The nanobody covered a patch of GMP synthase from a Cloacimonadota bacterium where helices lie beside a short loop and strands, a surface mixing charged side chains, nonpolar groups and exposed backbone. All structures and effects described here came from computation, and none was measured by experiment.

Target sequence: MLTDEFDWLELLGEWLRYFAKKHVPILGICFGHQIIAHAWGGKVLDNPNGIEVGTKQIDFRKEVKNDQLLKEYYPVINAQVSHVQSVITLPEDTIVLASSKQEPYQAFRIGENIWGLQFHPEFNADIIKKLIVSKDKKYPGKIDVDRLLAEVKETPESYSILRKFGEIVTSNS

Starting nanobody: QVQLQESGGGLVQAGGSLRLSCAASGNIYDIFRMGWYRQAPGKEREFVAAINYSGGTDYADSVKGRFTISRDNAKNTVYLQMNSLKPEDTAVYYCASRKGLYWGQGTQVTVSS

This is the structural model for those sequences.
């Protein structure tokens, strides 16, 4: 209904595929991760493992060691996470780079220059604390607010992914 | 702009233990991933162990189970606990950040039989 009414997801997908053919580096974060998966033929639904919110451990697969964006983060980082939906089916020829306990596709790559991250490298601890409280209000009884708040920590290593992506973009120009 | 200062090297008998330290200063982004390499006389420098800011570790096969890398993020200091040392562990041990973009001056470890 919403997507049919606006039809913007299909137009955005066309633009993403166009820039991918031009070898433009693309980074999709959270909703952007899901949009990229959709644009290349994947499927997005509610996360069957429930709401994932808070500071979470992101486990990188060995395939990441050859990845220009994420290789320095092997084998694990902590990152801020907030999502209700997930990529359930990845596009063909997608390389899975990372997971968390609740999300098997925390990071993926398509081709050489298209990355999707379900976690939020741009968030800090203060932002995720607010989102934990907000998710509890919106979905009462679905998360353990006190435990999640106690587990929050700063994630400057995750934030550095944005700097690394900027370096990739400027070296391709 | 990264400075790495090793300490803790020395002479030890086979089967013994040593703990190396590496204090780091400079741009935090350049020291998120830190590690140890070593170079024996007449050989190429080789990877030993690495640790990132979040505590993820990686080890060379030759040291797994004997060496443990750890870090104290408040002090920006990385440690290498070396147990069950063998004569073939004799080398200059170098602290490195970003897979060898930056190097310390090295500390000698000598394991006698």
């Amino acid at each position: 209904m919403l997507t049919d009414e606006f039809d913007w997801l299909e137009l955005l997908g066309e633009w993403l595929r166009y820039f991918a053919k031009k070898h433009v580096p693309i980074l999709g974060i959270c909703f952007g991760h899901q949009i990229i998966a959709h644009a290349w033929g994947g499927k997005v639904l509610d996360n069957p493992n429930g709401i994932e919110v808070g500071t979470k451990q992101i486990d990188f697969r060995k395939e990441v060691k050859n990845d220009q964006l994420l290789k320095e983060y092997y084998p694990v980082i902590n990152a801020q996470v907030s999502h209700v939906q997930s990529v359930i089916t990845l596009p063909e020829d997608t390389i899975v780079l990372a997971s968390s306990k609740q999300e098997p596709y925390q990071a993926f790559r398509i081709g050489e220059n298209i990355w999707g991250l379900q976690f939020h490298p741009e968030f800090n601890a203060d932002i995720i604390k607010k989102l934990i409280v907000s998710k509890d209000k919106k979905y009462p009884g679905k998360i353990d607010v006190d435990r999640l708040l106690a587990e929050v920590k700063e994630t400057p290593e995750s934030y550095s992914i944005l700097r690394k992506f900027g370096e990739i973009v400027t070296s391709n120009s | 702009q990264v400075q790495l200062q090793e300490s803790g090297g020395g002479l030890v008998q086979a089967g013994g233990s040593l703990r190396l330290s590496c204090a780091a200063s400079g741009n935090i982004y350049d020291i998120f991933r830190m590690g140890w390499y070593r170079q024996a006389p007449g050989k190429e420098r080789e990877f030993v162990a690495a640790i990132n800011y979040s505590g993820g570790t990686d080890y060379a096969d030759s040291v797994k189970g004997r060496f443990t890398i750890s870090r104290d993020n408040a002090k920006n200091t990385v440690y290498l606990q070396m147990n069950s040392l063998k004569p073939e562990d004799t080398a200059v041990y170098y602290c490195a950040s970003r897979k060898g973009l930056y190097w310390g001056q090295g500390t000698q470890v000598t394991v006698s039989s």

Residues are numbered sequentially along each chain, not by an antibody scheme. At the outset, the binder's CDR1 lay against the target helix bearing P156, E157, S160 and R163, and reached the backbone of target Y74. CDR2 met the same helix and the strand from V76 to N78, while R98 in CDR3 formed a salt bridge with target E72. Each variant was built on the baseline, the best design up to that point, and compared with it.

## Variant 1: Y29F+S54D

Y29F+S54D gave a much poorer predicted binder, with no reliable pose. In CDR1, Y29 had rested against target S160 and R163. In CDR2, S54 had touched target I77 and hydrogen-bonded to E157 and the backbone of N78. An aspartate there could repel E157, but the loss of the tyrosine hydroxyl may also have mattered.

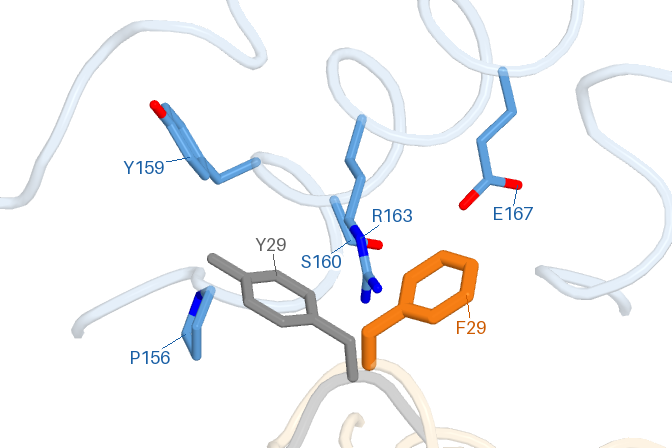
Y29F overlaid on the earlier pose near target S160 and R163, with the old side chain gray, the new one orange and target residues blue. In every panel, a dashed line is a polar contact in that particular model; the text goes by what most predictions agree on, which may be fewer bonds.

## Variant 2: S54N

S54N alone also made a much poorer predicted binder, and no convincing complex emerged. Asparagine is neutral and can donate hydrogen bonds, so charge repulsion was not the explanation. The serine's small size probably suited the space between the target's strand and E157.

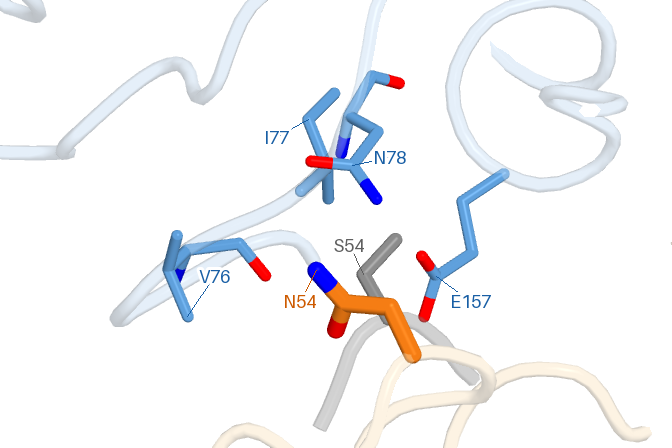
S54N with target V76, I77, N78 and E157.

## Variant 3: T57I

The CDR2 swap T57I produced a better predicted binder and became the baseline. Threonine had only grazed target P75, and isoleucine did the same, so the direct contact did not explain the gain. Elsewhere, binder R33 and K99 came to rest against target E72, and binder D58 against Y74, suggesting a small adjustment of the fit.

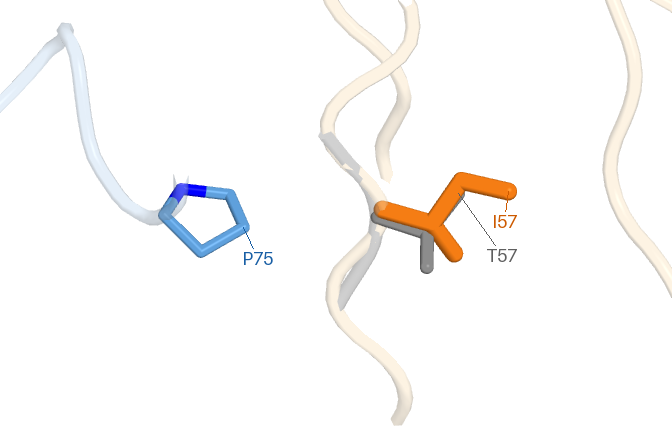
T57I beside target P75.

## Variant 4: Y29F+S54N

With Y29F+S54N, the nanobody was a much poorer predicted binder and could not be placed with confidence. Both residues had been at the interface, Y29 on the target helix and S54 bonded to E157. S54N had been damaging by itself, so the pair revealed little about phenylalanine at position 29.

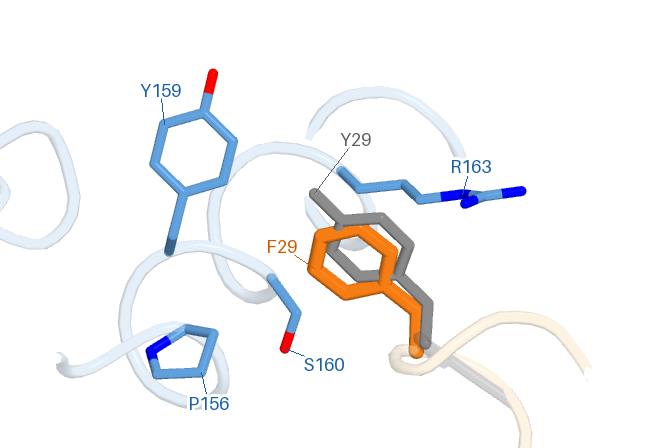
Y29F overlaid on the earlier pose near target P156, Y159, S160 and R163.

## Variant 5: Y53E

Y53E in CDR2 yielded a much poorer predicted binder whose pose was uncertain. The tyrosine had lain against target P156 and E157. Glutamate removed an aromatic ring, a good partner for proline, and brought a negative charge near an acidic residue. Either change could have contributed.

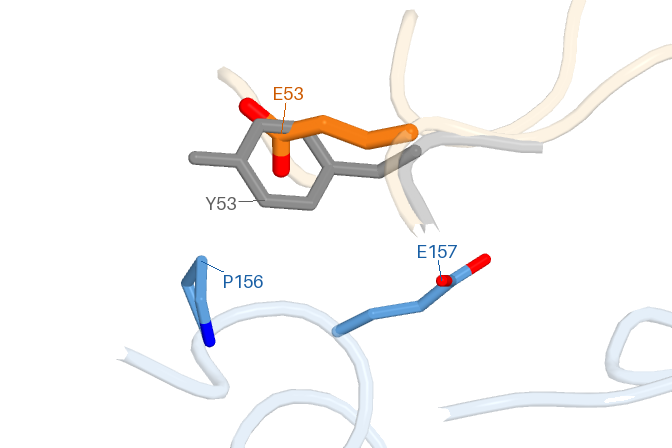
Y53E overlaid on the earlier pose beside target P156 and E157.

## Variant 6: R33N+S54K

The pair R33N+S54K was a much poorer predicted binder, without a dependable pose. In CDR1, R33 had touched target E72 and hydrogen-bonded to the backbone of Y74, a long reach for asparagine. Lysine could in principle pair with target E157, but is far larger than serine. The two effects could not be separated.

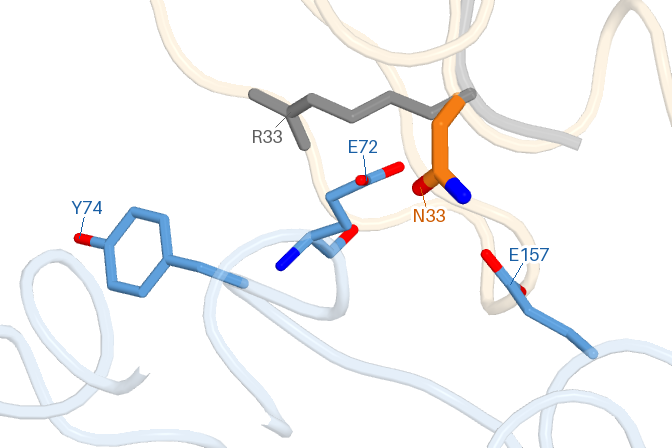
R33N overlaid on the earlier pose with target E72, Y74 and E157.

## Variant 7: S54R+I57M

S54R+I57M likewise gave a much poorer predicted binder and no credible pose. Binder I57 had only brushed target P75, whereas S54 had made several hydrogen bonds. Crowding by the arginine was therefore the likelier cause, although methionine was not tested alone.

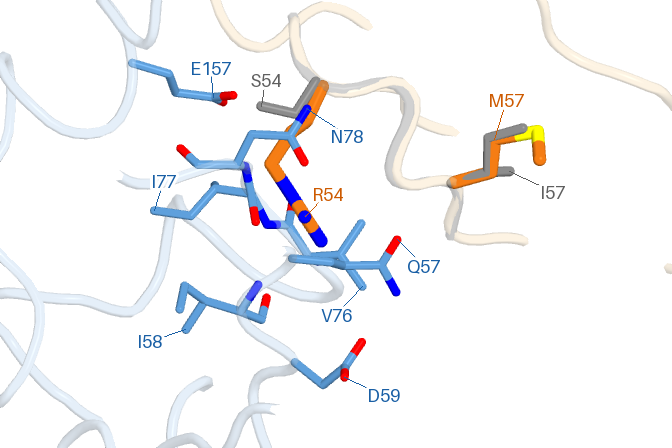
S54R+I57M overlaid on the earlier pose near target V76, I77, N78 and E157.

## Variant 8: Y53R

Y53R resulted in a much poorer predicted binder, again with no trustworthy placement. A positive charge near target E157 did not make up for the tyrosine. Since both charges had fared badly here, the ring's packing against target P156 and E157 was probably what counted.

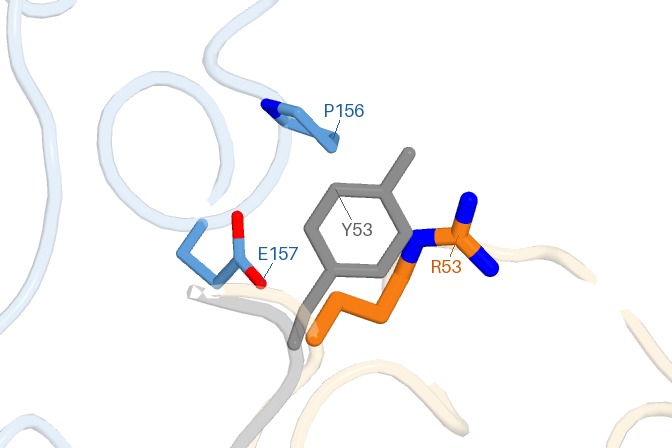
Y53R beside target P156 and E157.

## Variant 9: F32L+G56F

Together, F32L+G56F made a better predicted binder, and both swaps were carried forward. In CDR1, leucine kept the phenylalanine's contacts with target P156 and E157 but lost S160. In CDR2, G56 had scarcely reached target P75 and V76, and the new ring packed against both.

Binder N52 and Y53 gained hydrogen bonds to target E157, and Y29 reached P156. Meanwhile, binder R33 lost its hold on E72 and Y74, and D58 lost a salt bridge to K65. Covering more nonpolar surface was a plausible source of the gain, but neither swap was made alone.

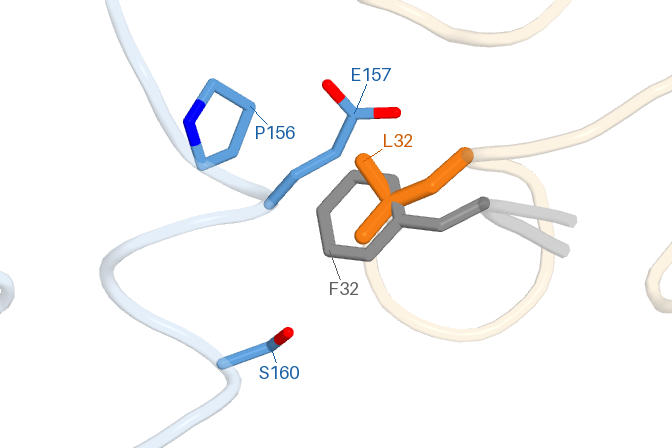
F32L with target P156, E157 and S160.

## Variant 10: R98Y

R98Y was neither a better nor a poorer predicted binder to any clear degree, and the baseline kept arginine. The salt bridge to target E72 gave way to a hydrogen bond and packing with the same residue. This CDR3 position apparently could engage E72 without a positive charge.

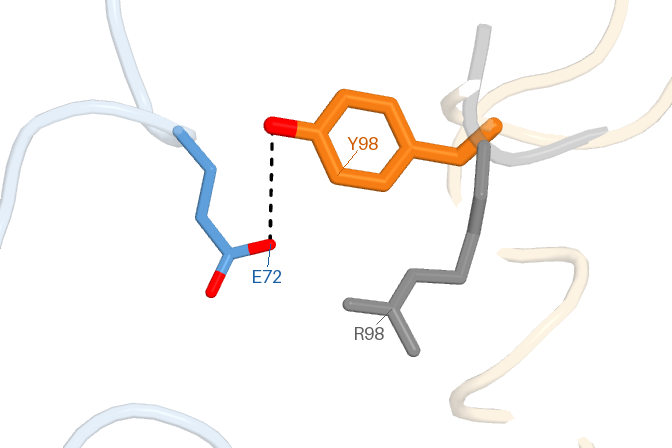
R98Y beside target E72.

## Variant 11: K99D

K99D, also in CDR3, gave a better predicted binder and was retained. The lysine had by then no stable contact with the target, and aspartate only skimmed K71 and E72. Binder R33 regained its packing on target E72 and hydrogen-bonded to that residue's backbone.

Against this, binder Y29, N52 and Y53 each lost a contact with the target helix, and binder D30 moved near the like-charged E167. The benefit may have come from repositioning R33 or from a charge better suited to target K71, but the contacts did not settle it.

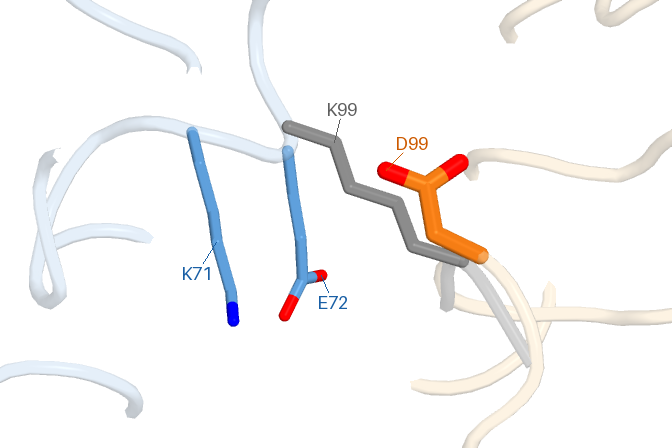
K99D near target K71 and E72, with the earlier binder overlaid on the new pose.

## Variant 12: S54N

On this baseline, S54N once more made a much poorer predicted binder. A pose was obtained this time. Serine had hydrogen-bonded to target E157 through both its side chain and its backbone, whereas asparagine merely touched E157 and bonded to the backbone of V76. Binder N52 gained bonds to the backbone of target Y73 and Y74, and F56 lost contact with I77 and N78. The larger residue seemed to displace CDR2, and the new bonds did not compensate.

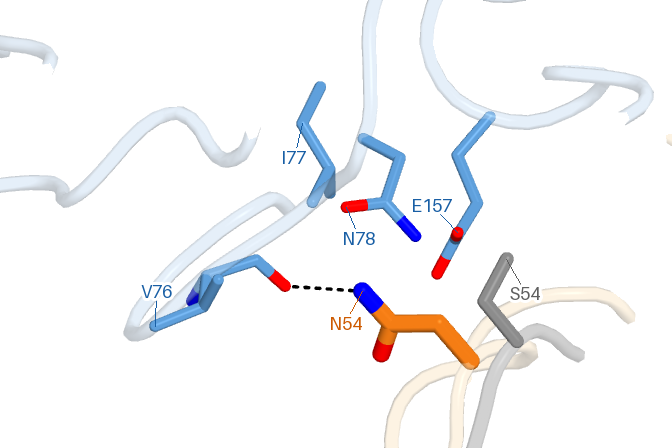
S54N with target V76, I77, N78 and E157.

## Variant 13: F56N

A much poorer predicted binder resulted from F56N. In the baseline, the ring spread across target Q57, V76, I77 and N78, and asparagine kept only V76. This isolated swap supported the value of a large nonpolar group against the strands.

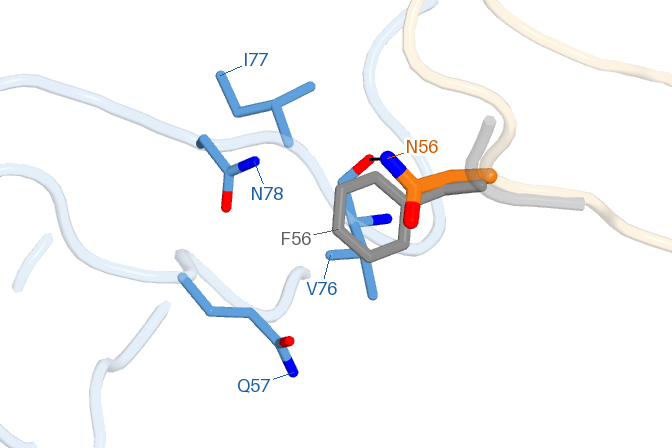
F56N with target Q57, V76, I77 and N78.

## Variant 14: D58R

D58R in CDR2 was a poorer predicted binder. Aspartate had nestled against target Y74 and P75, while arginine found no lasting partner. Binder F56 also lost target Q57 and I77, although N52, Y53 and S54 each gained a contact. The long, positive side chain may have fitted badly beside the loop or been repelled by target K65.

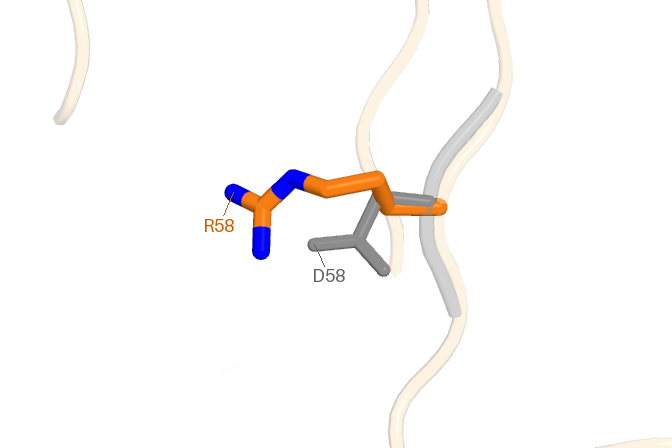
D58R, with the earlier binder overlaid on the new pose and no target residue close enough to draw.

## Variant 15: F56S

F56S gave a poorer predicted binder, though the drop was smaller than with asparagine. Of the ring's four partners, serine retained only target V76, adding a hydrogen bond to its backbone. Binder D58 exchanged contact with P75 for a salt bridge to K65. These polar contacts may have softened the loss of packing without replacing it.

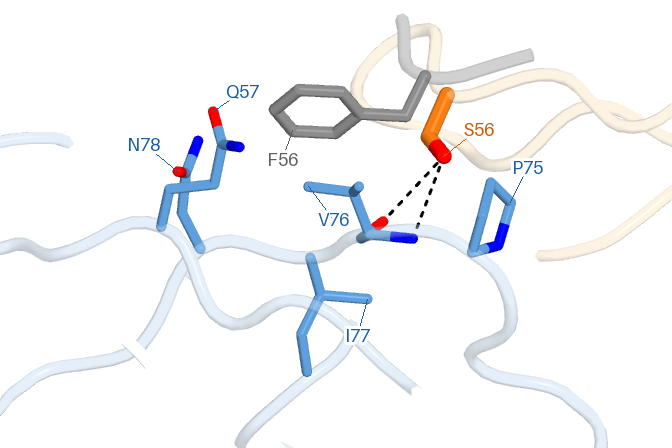
F56S with target Q57, P75, V76, I77 and N78.

## The final design

The best design was variant 11, carrying F32L+G56F+T57I+K99D. It was a much better predicted binder than the starting nanobody, and its interface was modelled with confidence.

Final nanobody: QVQLQESGGGLVQAGGSLRLSCAASGNIYDILRMGWYRQAPGKEREFVAAINYSGFIDYADSVKGRFTISRDNAKNTVYLQMNSLKPEDTAVYYCASRDGLYWGQGTQVTVSS

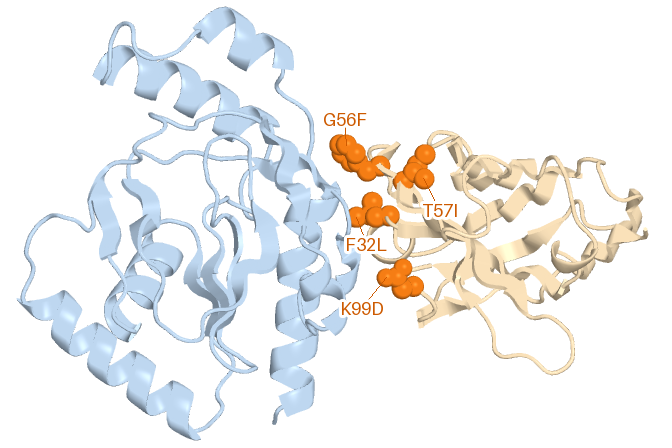
The final complex, with the target pale blue, the binder pale orange and side chains that differ from the start as orange spheres.

The predictions favored an interface centered on CDR2: a small hydrogen-bonding serine at 54 facing target E157, an aromatic tyrosine at 53 against P156, and a broad phenylalanine at 56 over Q57 and V76 to N78. Binder N52 bonded to the target strand, and the short D58 fitted beside Y74 and P75. In CDR1, Y29 and L32 covered the helix and R33 reached the backbone of E72 and Y74, though their separate contributions remained untested. Position 98 accepted arginine or tyrosine against target E72, while isoleucine at 57 and aspartate at 99 were preferred despite little direct contact.

The predictions argued against larger residues at 54, either charge at 53, small polar residues at 56 and arginine at 58. On this surface, they favored preserving close fit and packing over adding a charge opposite to a nearby target residue.